Antibody recognition of a Streptomyces HEAT repeat protein

A tryptophan, set in a helix between an aspartate and an arginine, was the landmark of this site on a HEAT repeat domain-containing protein from Streptomyces. The binder was an antibody Fv, with heavy and light chains each numbered sequentially. All structures and effects on binding were a prediction model's estimates, presumably reasonable but never measured.

Target sequence: MGLTVRVERRIAEDFPGREGEVVGDLLTELVNHLTDRGDQEDKERIAAATLLCGQGRVDRLLDAVQLAKEDWRDVLVGAGLADAGWRERLEADFGPAASSG

Starting design: VH: QVQLVQSGAEVKKPGSSVKVSCKASGGTINSRTIGWVRQAPGQGLEWVGSVFLFNDTTNYARKFQGRVTITADKSSNIAYMELTSLRFEDTAVYYCARVRYYSESISSNKFSALLDVWGQGTTVTVSS VL: QSALTQPPSASGSPGQSVTISCTGTYNEVGLYGYVSWYQQHAGKVPKLMIFEDSKRPSGVPDRFSGSKSGNTASLTVSGLQAEDEADYYCSSFDLSGTRVVFGGGTKLTVL

Folding the sequences together gives this model.
């Protein structure tokens, strides 16, 4: 299961070029490892939170991936994606979900 | 096994500032949240604020907004709380604590925060 | 209002059970789902006794139990012992402000 379009777009914005490919691979591995039974929305929540914690810096993003592996709860709270309004916050930061038809 | 050790007691005059330190030993707090709680004499526990040491994100209780600054030094494993424009009512014991979050699953919107490790407290006395 | 309401005092004789209540809004207790309880002996630091409404950390005796119904959480201390004399605080987490909320505390006296 891959990353969503709006997460891929944000990766390209924050990490142009080859860095973005590496980040995409790291986040894909992360979400598939952490939430093998989760739906795409759950995986997107983790990926988005990890990106936000990374603040557009590769070194910080690598550390954020490690933190998510140790305890994803810290990453969700730290990124502001833990409460009931997280979908609205994610849409504000990443744009609307792609139409799946 | 992680212990939080705070700086010593402070006596301050009204209008001054105090900066309390909170150092972890026996483990690291570098990717966690450190919270600050105070307790005035004979009173209950009161949340001051927190810092997420991973990226220095802070959250302050509304009562302290504009007077408190909570910071961290990841390389030394220390968190700090600075309170300015001290008043007599700021006389209290100030605790730091490690915050842990709990939620049943990634699809949950229900999180709790646990203060599972506490510093020994730092008494701040504001008197003229 | 983010205050959690506790009775200011409670008492019981050794061997009895005492229940301390903690009432908030559905946003403080019901919606956020989880209440924690802290014990504080006079002059000592607080200690986590109950988390996630009813779970005990390692080392906390099973005579301490927590429950929740609607917007009220309860801490029950059974088989009351002299060392249980302390202040007890309930706590919840306000995710919107990323902050911990405490009740006013209950002084438990063992007669």
């Amino acid at each position: 299961m891959g990353l969503t379009v709006r997460v891929e777009r944000r990766i390209a914005e924050d990490f142009p070029g080859r860095e973005g490919e590496v980040v995409g691979d790291l986040l894909t591995e992360l979400v598939n490892h952490l939430t093998d039974r989760g739906d795409q929305e759950d995986k997107e929540r983790i990926a988005a939170a990890t990106l936000l914690c990374g603040q557009g810096r590769v070194d910080r993003l690598l550390d954020a991936v490690q933190l998510a592996k140790e305890d994803w709860r810290d990453v969700l709270v730290g990124a502001g994606l833990a409460d009931a309004g997280w979908r609205e916050r994610l849409e504000a930061d990443f744009g609307p979900a792609a139409s799946s038809g | 096994q992680v212990q939080l050790v705070q700086s010593g007691a402070e006596v301050k005059k009204p209008g001054s500032s105090v900066k309390v330190s909170c150092k972890a030993s026996g483990g690291t707090i570098n990717s966690r949240t450190i919270g600050w709680v105070r307790q005035a004499p004979g009173q209950g526990l009161e949340w001051v604020g927190s810092v997420f040491l991973f990226n220095d994100t802070t959250n302050y209780a509304r009562k302290f907004q504009g007077r408190v600054t909570i910071t961290a030094d990841k390389s030394s494993n220390i968190a700090y709380m600075e309170l300015t424009s001290l008043r007599f009512e700021d006389t209290a014991v100030y605790y730091c604590a490690r915050v842990r979050y709990y939620s049943e699953s990634i699809s949950s919107n229900k999180f709790s925060a646990l203060l599972d490790v506490w510093g020994q407290g730092t008494t701040v006395t504001v008197s003229s | 209002q983010s205050a959690l309401t506790q009775p200011p005092s409670a008492s019981g004789s050794p061997g009895q059970s005492v229940t301390i209540s903690c009432t908030g809004t559905y946003n403080e207790v019901g919606l956020y789902g989880y209440v924690s309880w802290y014990q504080q002996h006079a002059g000592k630091v607080p200690k986590l006794m109950i988390f996630e409404d009813s779970k005990r950390p390692s080392g906390v005796p099973d005579r301490f139990s927590g429950s929740k119904s609607g917007n009220t959480a309860s801490l029950t201390v059974s088989g009351l012992q002299a060392e249980d004399e302390a202040d007890y605080y309930c706590s919840s987490f306000d995710l919107s402000g990323t902050r911990v909320v405490f009740g006013g505390g209950t002084k438990l006296t063992v007669l």

That tryptophan, target Trp72, initially lay against Ile106 and Phe111 of heavy CDR-H3. Heavy CDR-H2 covered a patch around target Leu67, heavy CDR-H1 faced target Asp71 and Asp74, and light CDR-L3 met the target loop at Ala82.

(1) With arginine in place of heavy Ser31, the binder was predicted to track the starting design closely. Serine had grazed target Leu67 and Asp74, whereas arginine lay against Leu67 and formed salt bridges to target Asp63 and Glu70. The cost of desolvating the charges may have offset their attraction. The starting design remained the running best.

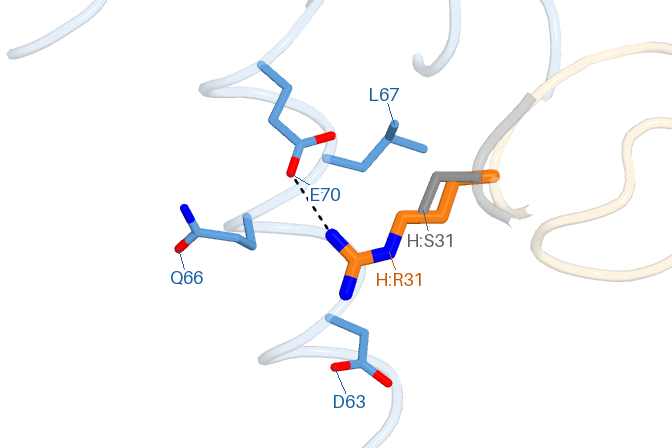
Arginine in place of heavy Ser31 near target Asp63, Gln66, Leu67 and Glu70, with the old side chain gray, the new one orange and target residues blue. Here and below, any dashes link polar atoms that lie close in one sampled model; a bond that most other predictions lack is treated as absent in the text.

(2) Proline in place of heavy Asn55 weakened predicted binding greatly. Asparagine had only skimmed target Cys53, Gln55 and Arg60, yet the variant could not be placed reliably on the target. Proline restricts the backbone and lacks an amide hydrogen, so it may have distorted CDR-H2. The edit was discarded.

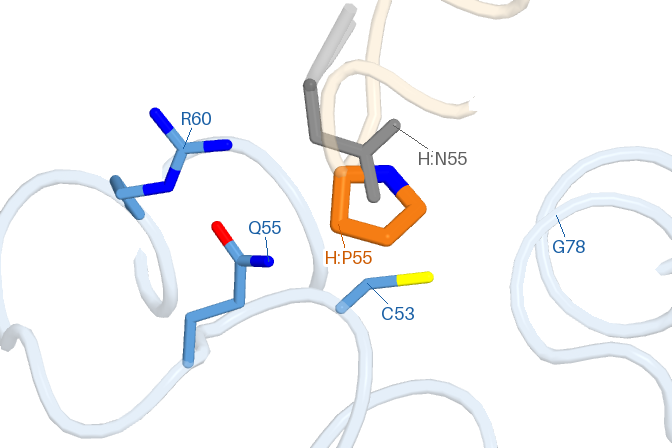
Proline in place of heavy Asn55, with target Cys53, Gln55, Arg60 and Gly78.

(3) Per the model, leucine in place of heavy Ser103 probably impaired recognition severely. The serine's backbone had hydrogen-bonded to target Arg73, but with leucine no dependable binding mode emerged. Leucine has the same backbone groups, which suggested a problem of bulk or loop shape. Serine stayed.

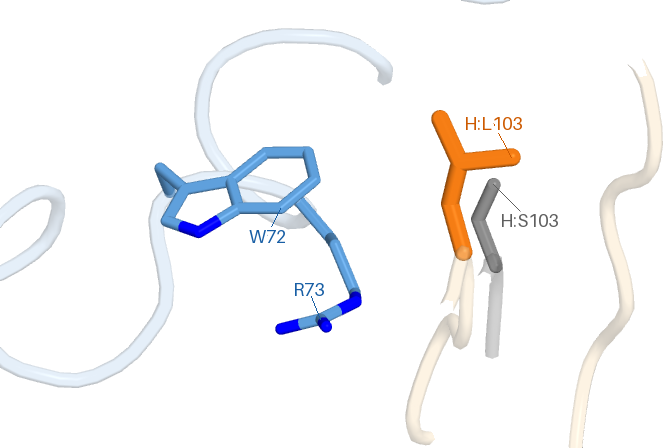
Leucine in place of heavy Ser103, with target Trp72 and Arg73.

(4) As long as it carried aspartate in place of heavy Ser103, the binder was expected to fall far short of the running best. Although a carboxylate might have paired with target Arg73, the serine's backbone hydrogen bond gave way to an uncertain complex. With leucine also rejected, the position appeared to need a small, neutral residue.

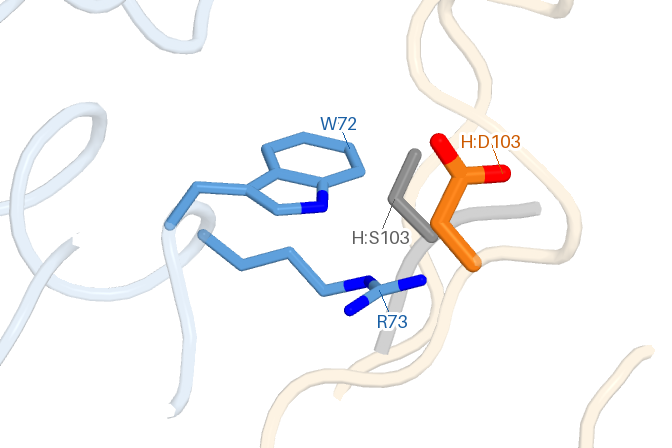
Aspartate in place of heavy Ser103, with target Trp72 and Arg73.

(5) Aspartate in place of heavy Asn55, with leucine in place of light Phe93, sharply weakened computed binding. The original residues had made only glancing contacts, asparagine around target Arg60 and phenylalanine with target Val77. The variant found no convincing orientation, so neither edit could be singled out, and both were dropped.

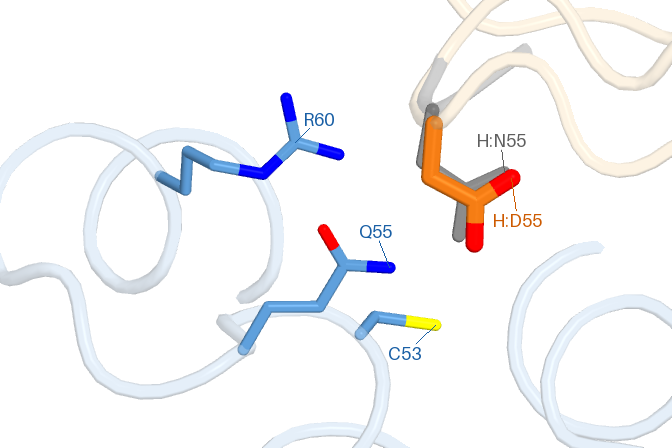
Aspartate in place of heavy Asn55, with target Cys53, Gln55 and Arg60.

(6) Tyrosine in place of heavy Ser105 and lysine in place of heavy Asn109 probably damaged recognition badly, according to the model. Tyrosine, like serine, merely brushed target Trp72. Asparagine had rested on target Asp83 and Ala84 and hydrogen-bonded to target Trp86, while lysine found no lasting partner. Heavy Tyr101, Ser108 and Phe111 also lost contacts, suggesting that the pair had unsettled CDR-H3. Neither was kept.

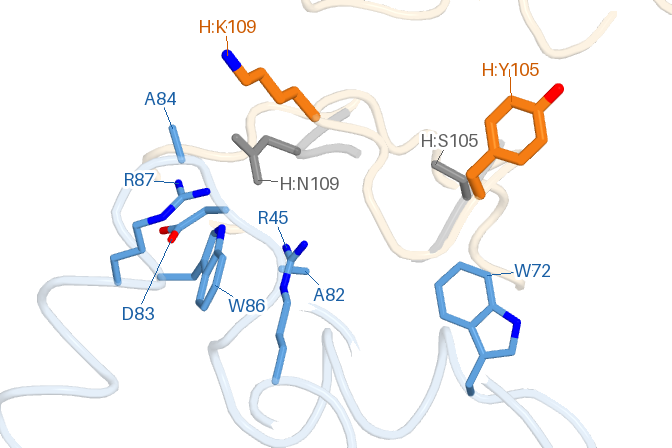
Tyrosine in place of heavy Ser105 and lysine in place of heavy Asn109, with target residues including Trp72, Asp83, Ala84 and Trp86.

(7) Given arginine in place of heavy Ser105 and aspartate in place of heavy Ser107, the binder was predicted to underperform the running best. Position 105 exchanged a faint contact with target Trp72 for proximity to target Arg37, a like charge. Aspartate remained as marginal to target Asp42 and Arg45 as serine had been. Repulsion was a plausible but unisolated cause, and both serines stayed.

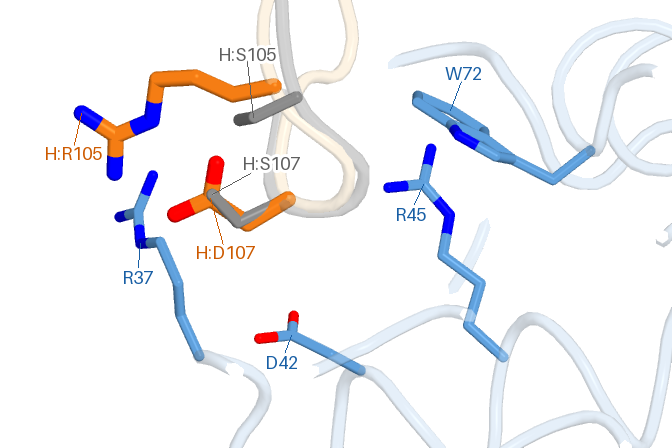
Arginine in place of heavy Ser105 and aspartate in place of heavy Ser107, with target Arg37, Asp42, Arg45 and Trp72.

(8) Glycine in place of heavy Ser31 had little effect on modelled binding. Both residues only grazed target Leu67 and Asp74, so the serine hydroxyl apparently contributed little. The running best was unchanged.

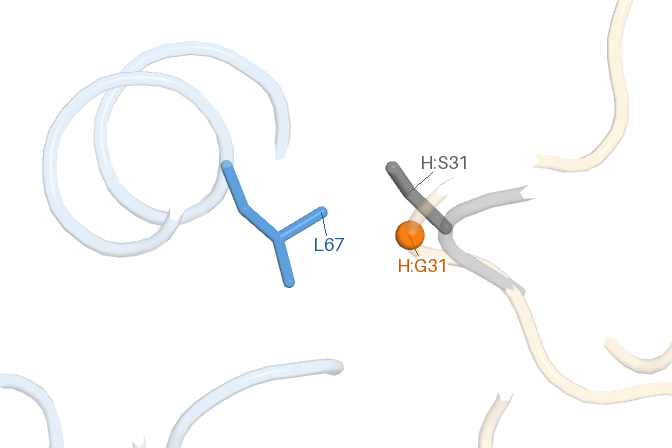
Glycine in place of heavy Ser31, with target Leu67.

(9) Per the model, isoleucine in place of heavy Ser107 and phenylalanine in place of light Leu95 probably impaired recognition greatly. Serine had lain at the fringe of target Asp42 and Arg45, and leucine against target Ala82 and Asp83. The variant had no trustworthy placement. Either larger side chain could have crowded the interface, and both were abandoned.

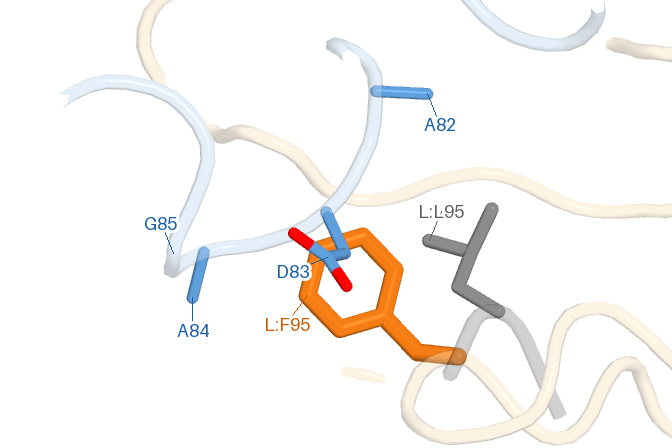
Phenylalanine in place of light Leu95, with the variant laid onto the earlier design's pose beside target Ala82, Asp83, Ala84 and Gly85.

(10) With lysine in place of heavy Ser108, the binder was expected to trail the running best. The backbone hydrogen bond to target Arg45 vanished, and lysine made no persistent contact. Heavy Asn109 lost target Ala84 and Trp86, and heavy Phe111 lost target Val77. New contacts, from heavy Thr57 to the target Gly78 backbone and heavy Ile106 to Arg45, apparently did not compensate. Serine was retained.

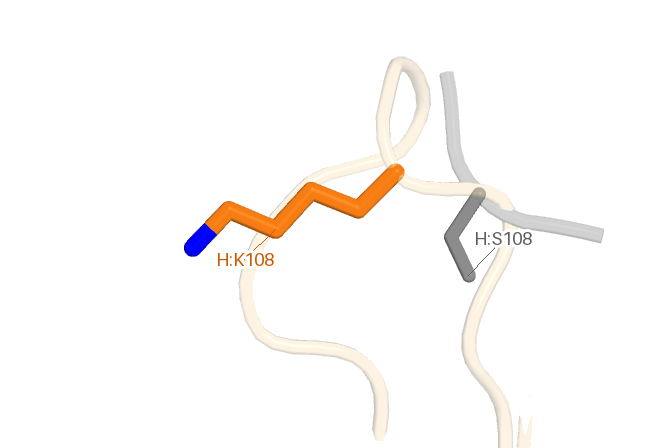
Lysine in place of heavy Ser108, with no target residue near enough to be drawn.

(11) Arginine in place of heavy Ser31, with isoleucine in place of light Leu95, improved predicted binding. Reaching farther than serine, arginine lay along target Gln66 and Leu67 and formed a salt bridge with target Glu70. Isoleucine kept leucine's contacts with target Ala82 and Asp83 and added target Val77. Since arginine alone had been neutral, the gain presumably needed isoleucine, by itself or in combination. Both edits entered the running best.

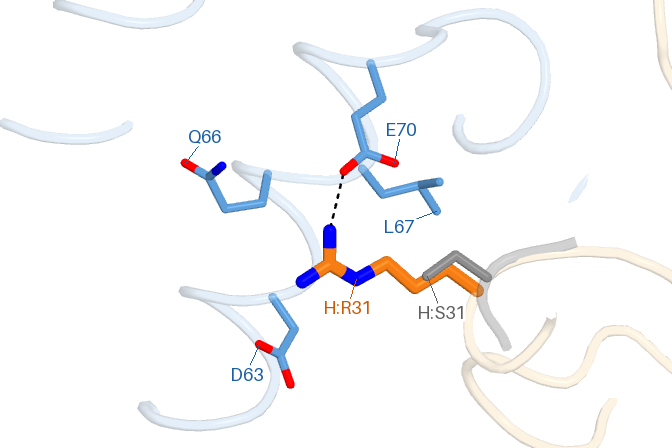
Arginine in place of heavy Ser31, with target Asp63, Gln66, Leu67 and Glu70.

(12) By the model's account, tyrosine in place of heavy Phe111 probably enhanced recognition. The ring still met target Arg73, Val77 and Ala82 but left target Trp72 and Leu76. Heavy Ile106 lost target Leu34, and heavy Asn109 its hydrogen bond to target Trp86. A hydroxyl may suit these partly polar surroundings, but the contacts did not explain the gain. Tyrosine was carried forward.

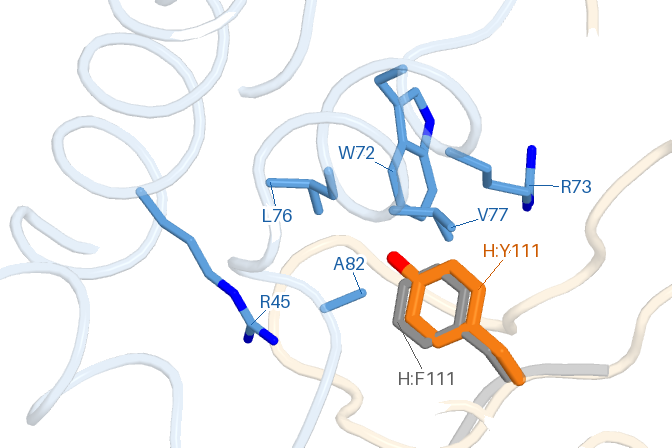
Tyrosine in place of heavy Phe111, with target Arg45, Trp72, Arg73, Leu76, Val77 and Ala82.

(13) As long as it included tyrosine in place of light Ile95 and leucine in place of light Thr98, the binder was predicted to underperform the running best. Tyrosine kept the contacts with target Ala82 and Asp83 and added a hydrogen bond to the Ala82 backbone. Leucine, like threonine, hardly reached target Val77, and heavy Phe54 lost target Arg60. Both aromatic residues tried at light 95 thus fared poorly, though neither was tested alone. The pair was dropped.

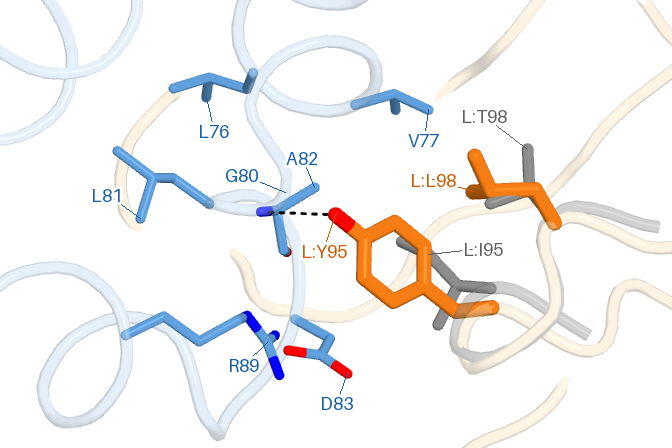
Tyrosine in place of light Ile95 and leucine in place of light Thr98, with target residues including Val77, Ala82 and Asp83.

(14) Valine in place of heavy Phe54 strengthened computed binding. It kept target Cys53, Asp63 and Ala64 while giving up target Arg60 and Leu67. Heavy Arg31 gained packing against Asp63, and heavy Arg32 settled on Leu67 and traded its salt bridge from target Glu70 to Asp71. Heavy Ile106 lost target Thr35, and heavy Ser107 a backbone hydrogen bond to target Arg45. The smaller side chain may have let CDR-H1 seat more closely, and it joined the running best.

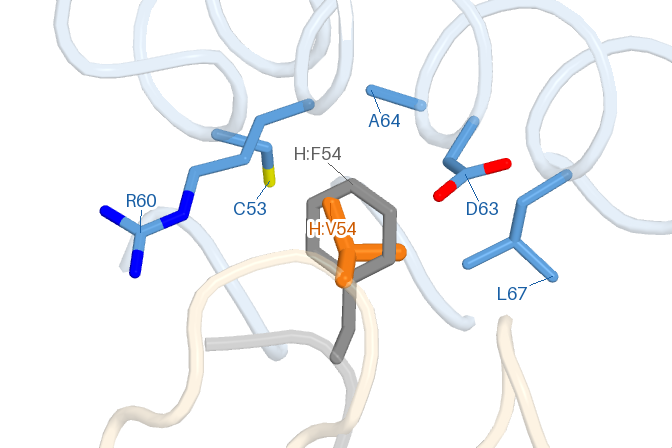
Valine in place of heavy Phe54, with target Cys53, Arg60, Asp63, Ala64 and Leu67.

(15) Per the model, methionine in place of heavy Ile106 probably left recognition intact. It preserved packing on target Asp42, Ile46 and Trp72 and the backbone hydrogen bond to target Arg45, but lost packing on Arg45 and target Leu76. Heavy Arg32 gained packing on target Asp74. The pocket seemed to accept either hydrophobic shape, and isoleucine stayed.

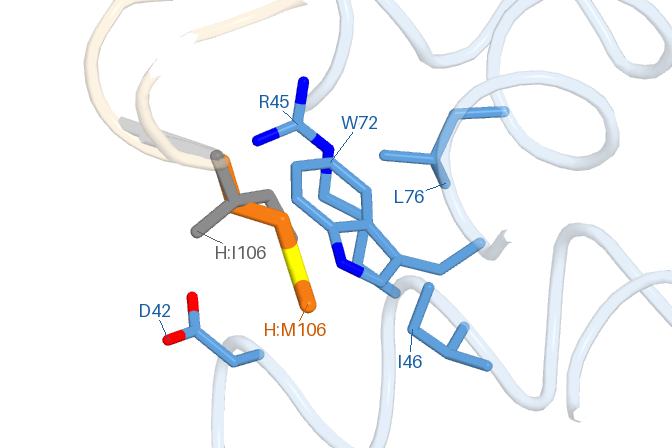
Methionine in place of heavy Ile106, with target Asp42, Arg45, Ile46, Trp72 and Leu76.

The best design overall was variant 14, carrying heavy Arg31, Val54 and Tyr111 and light Ile95. Its interface was modelled with confidence, and its predicted binding far surpassed that of the starting design.

Final design: VH: QVQLVQSGAEVKKPGSSVKVSCKASGGTINRRTIGWVRQAPGQGLEWVGSVFLVNDTTNYARKFQGRVTITADKSSNIAYMELTSLRFEDTAVYYCARVRYYSESISSNKYSALLDVWGQGTTVTVSS VL: QSALTQPPSASGSPGQSVTISCTGTYNEVGLYGYVSWYQQHAGKVPKLMIFEDSKRPSGVPDRFSGSKSGNTASLTVSGLQAEDEADYYCSSFDISGTRVVFGGGTKLTVL

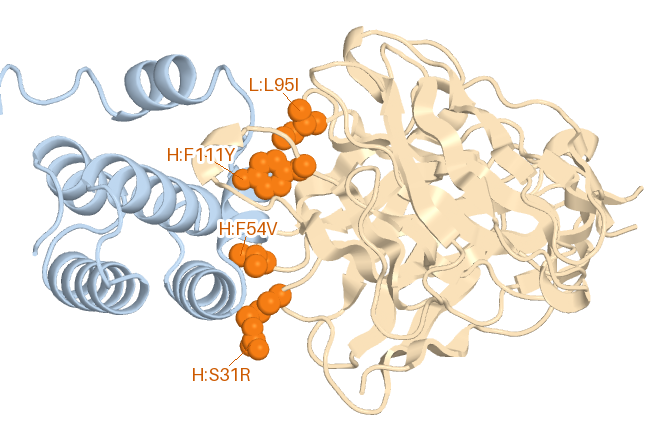
The whole final complex, with the target pale blue, the binder pale orange and side chains that differ from the start as orange spheres.

For this target, the predictions favored a medium-sized hydrophobic residue at heavy 106 beside target Trp72, and tyrosine at heavy 111 over target Arg73, Val77 and Ala82. They preferred compact valine at heavy 54 against target Cys53 and Ala64. Isoleucine at light 95 was favored together with heavy Arg31, which was neutral alone. Heavy Arg31 and Arg32 met the target's acidic Glu70, Asp71 and Asp74, while heavy Phe52 and Tyr101, never varied, supplied aromatic packing.

The predictions also favored keeping the small polar residues at heavy 55, 103, 108 and 109, all of which made hydrogen bonds in the starting or final complex. They argued against proline at heavy 55, leucine or aspartate at heavy 103 and lysine at heavy 108. More tentatively, since the evidence came from paired edits, they discouraged aromatic rings at light 95 and added bulk or charge at heavy 105, 107 and 109.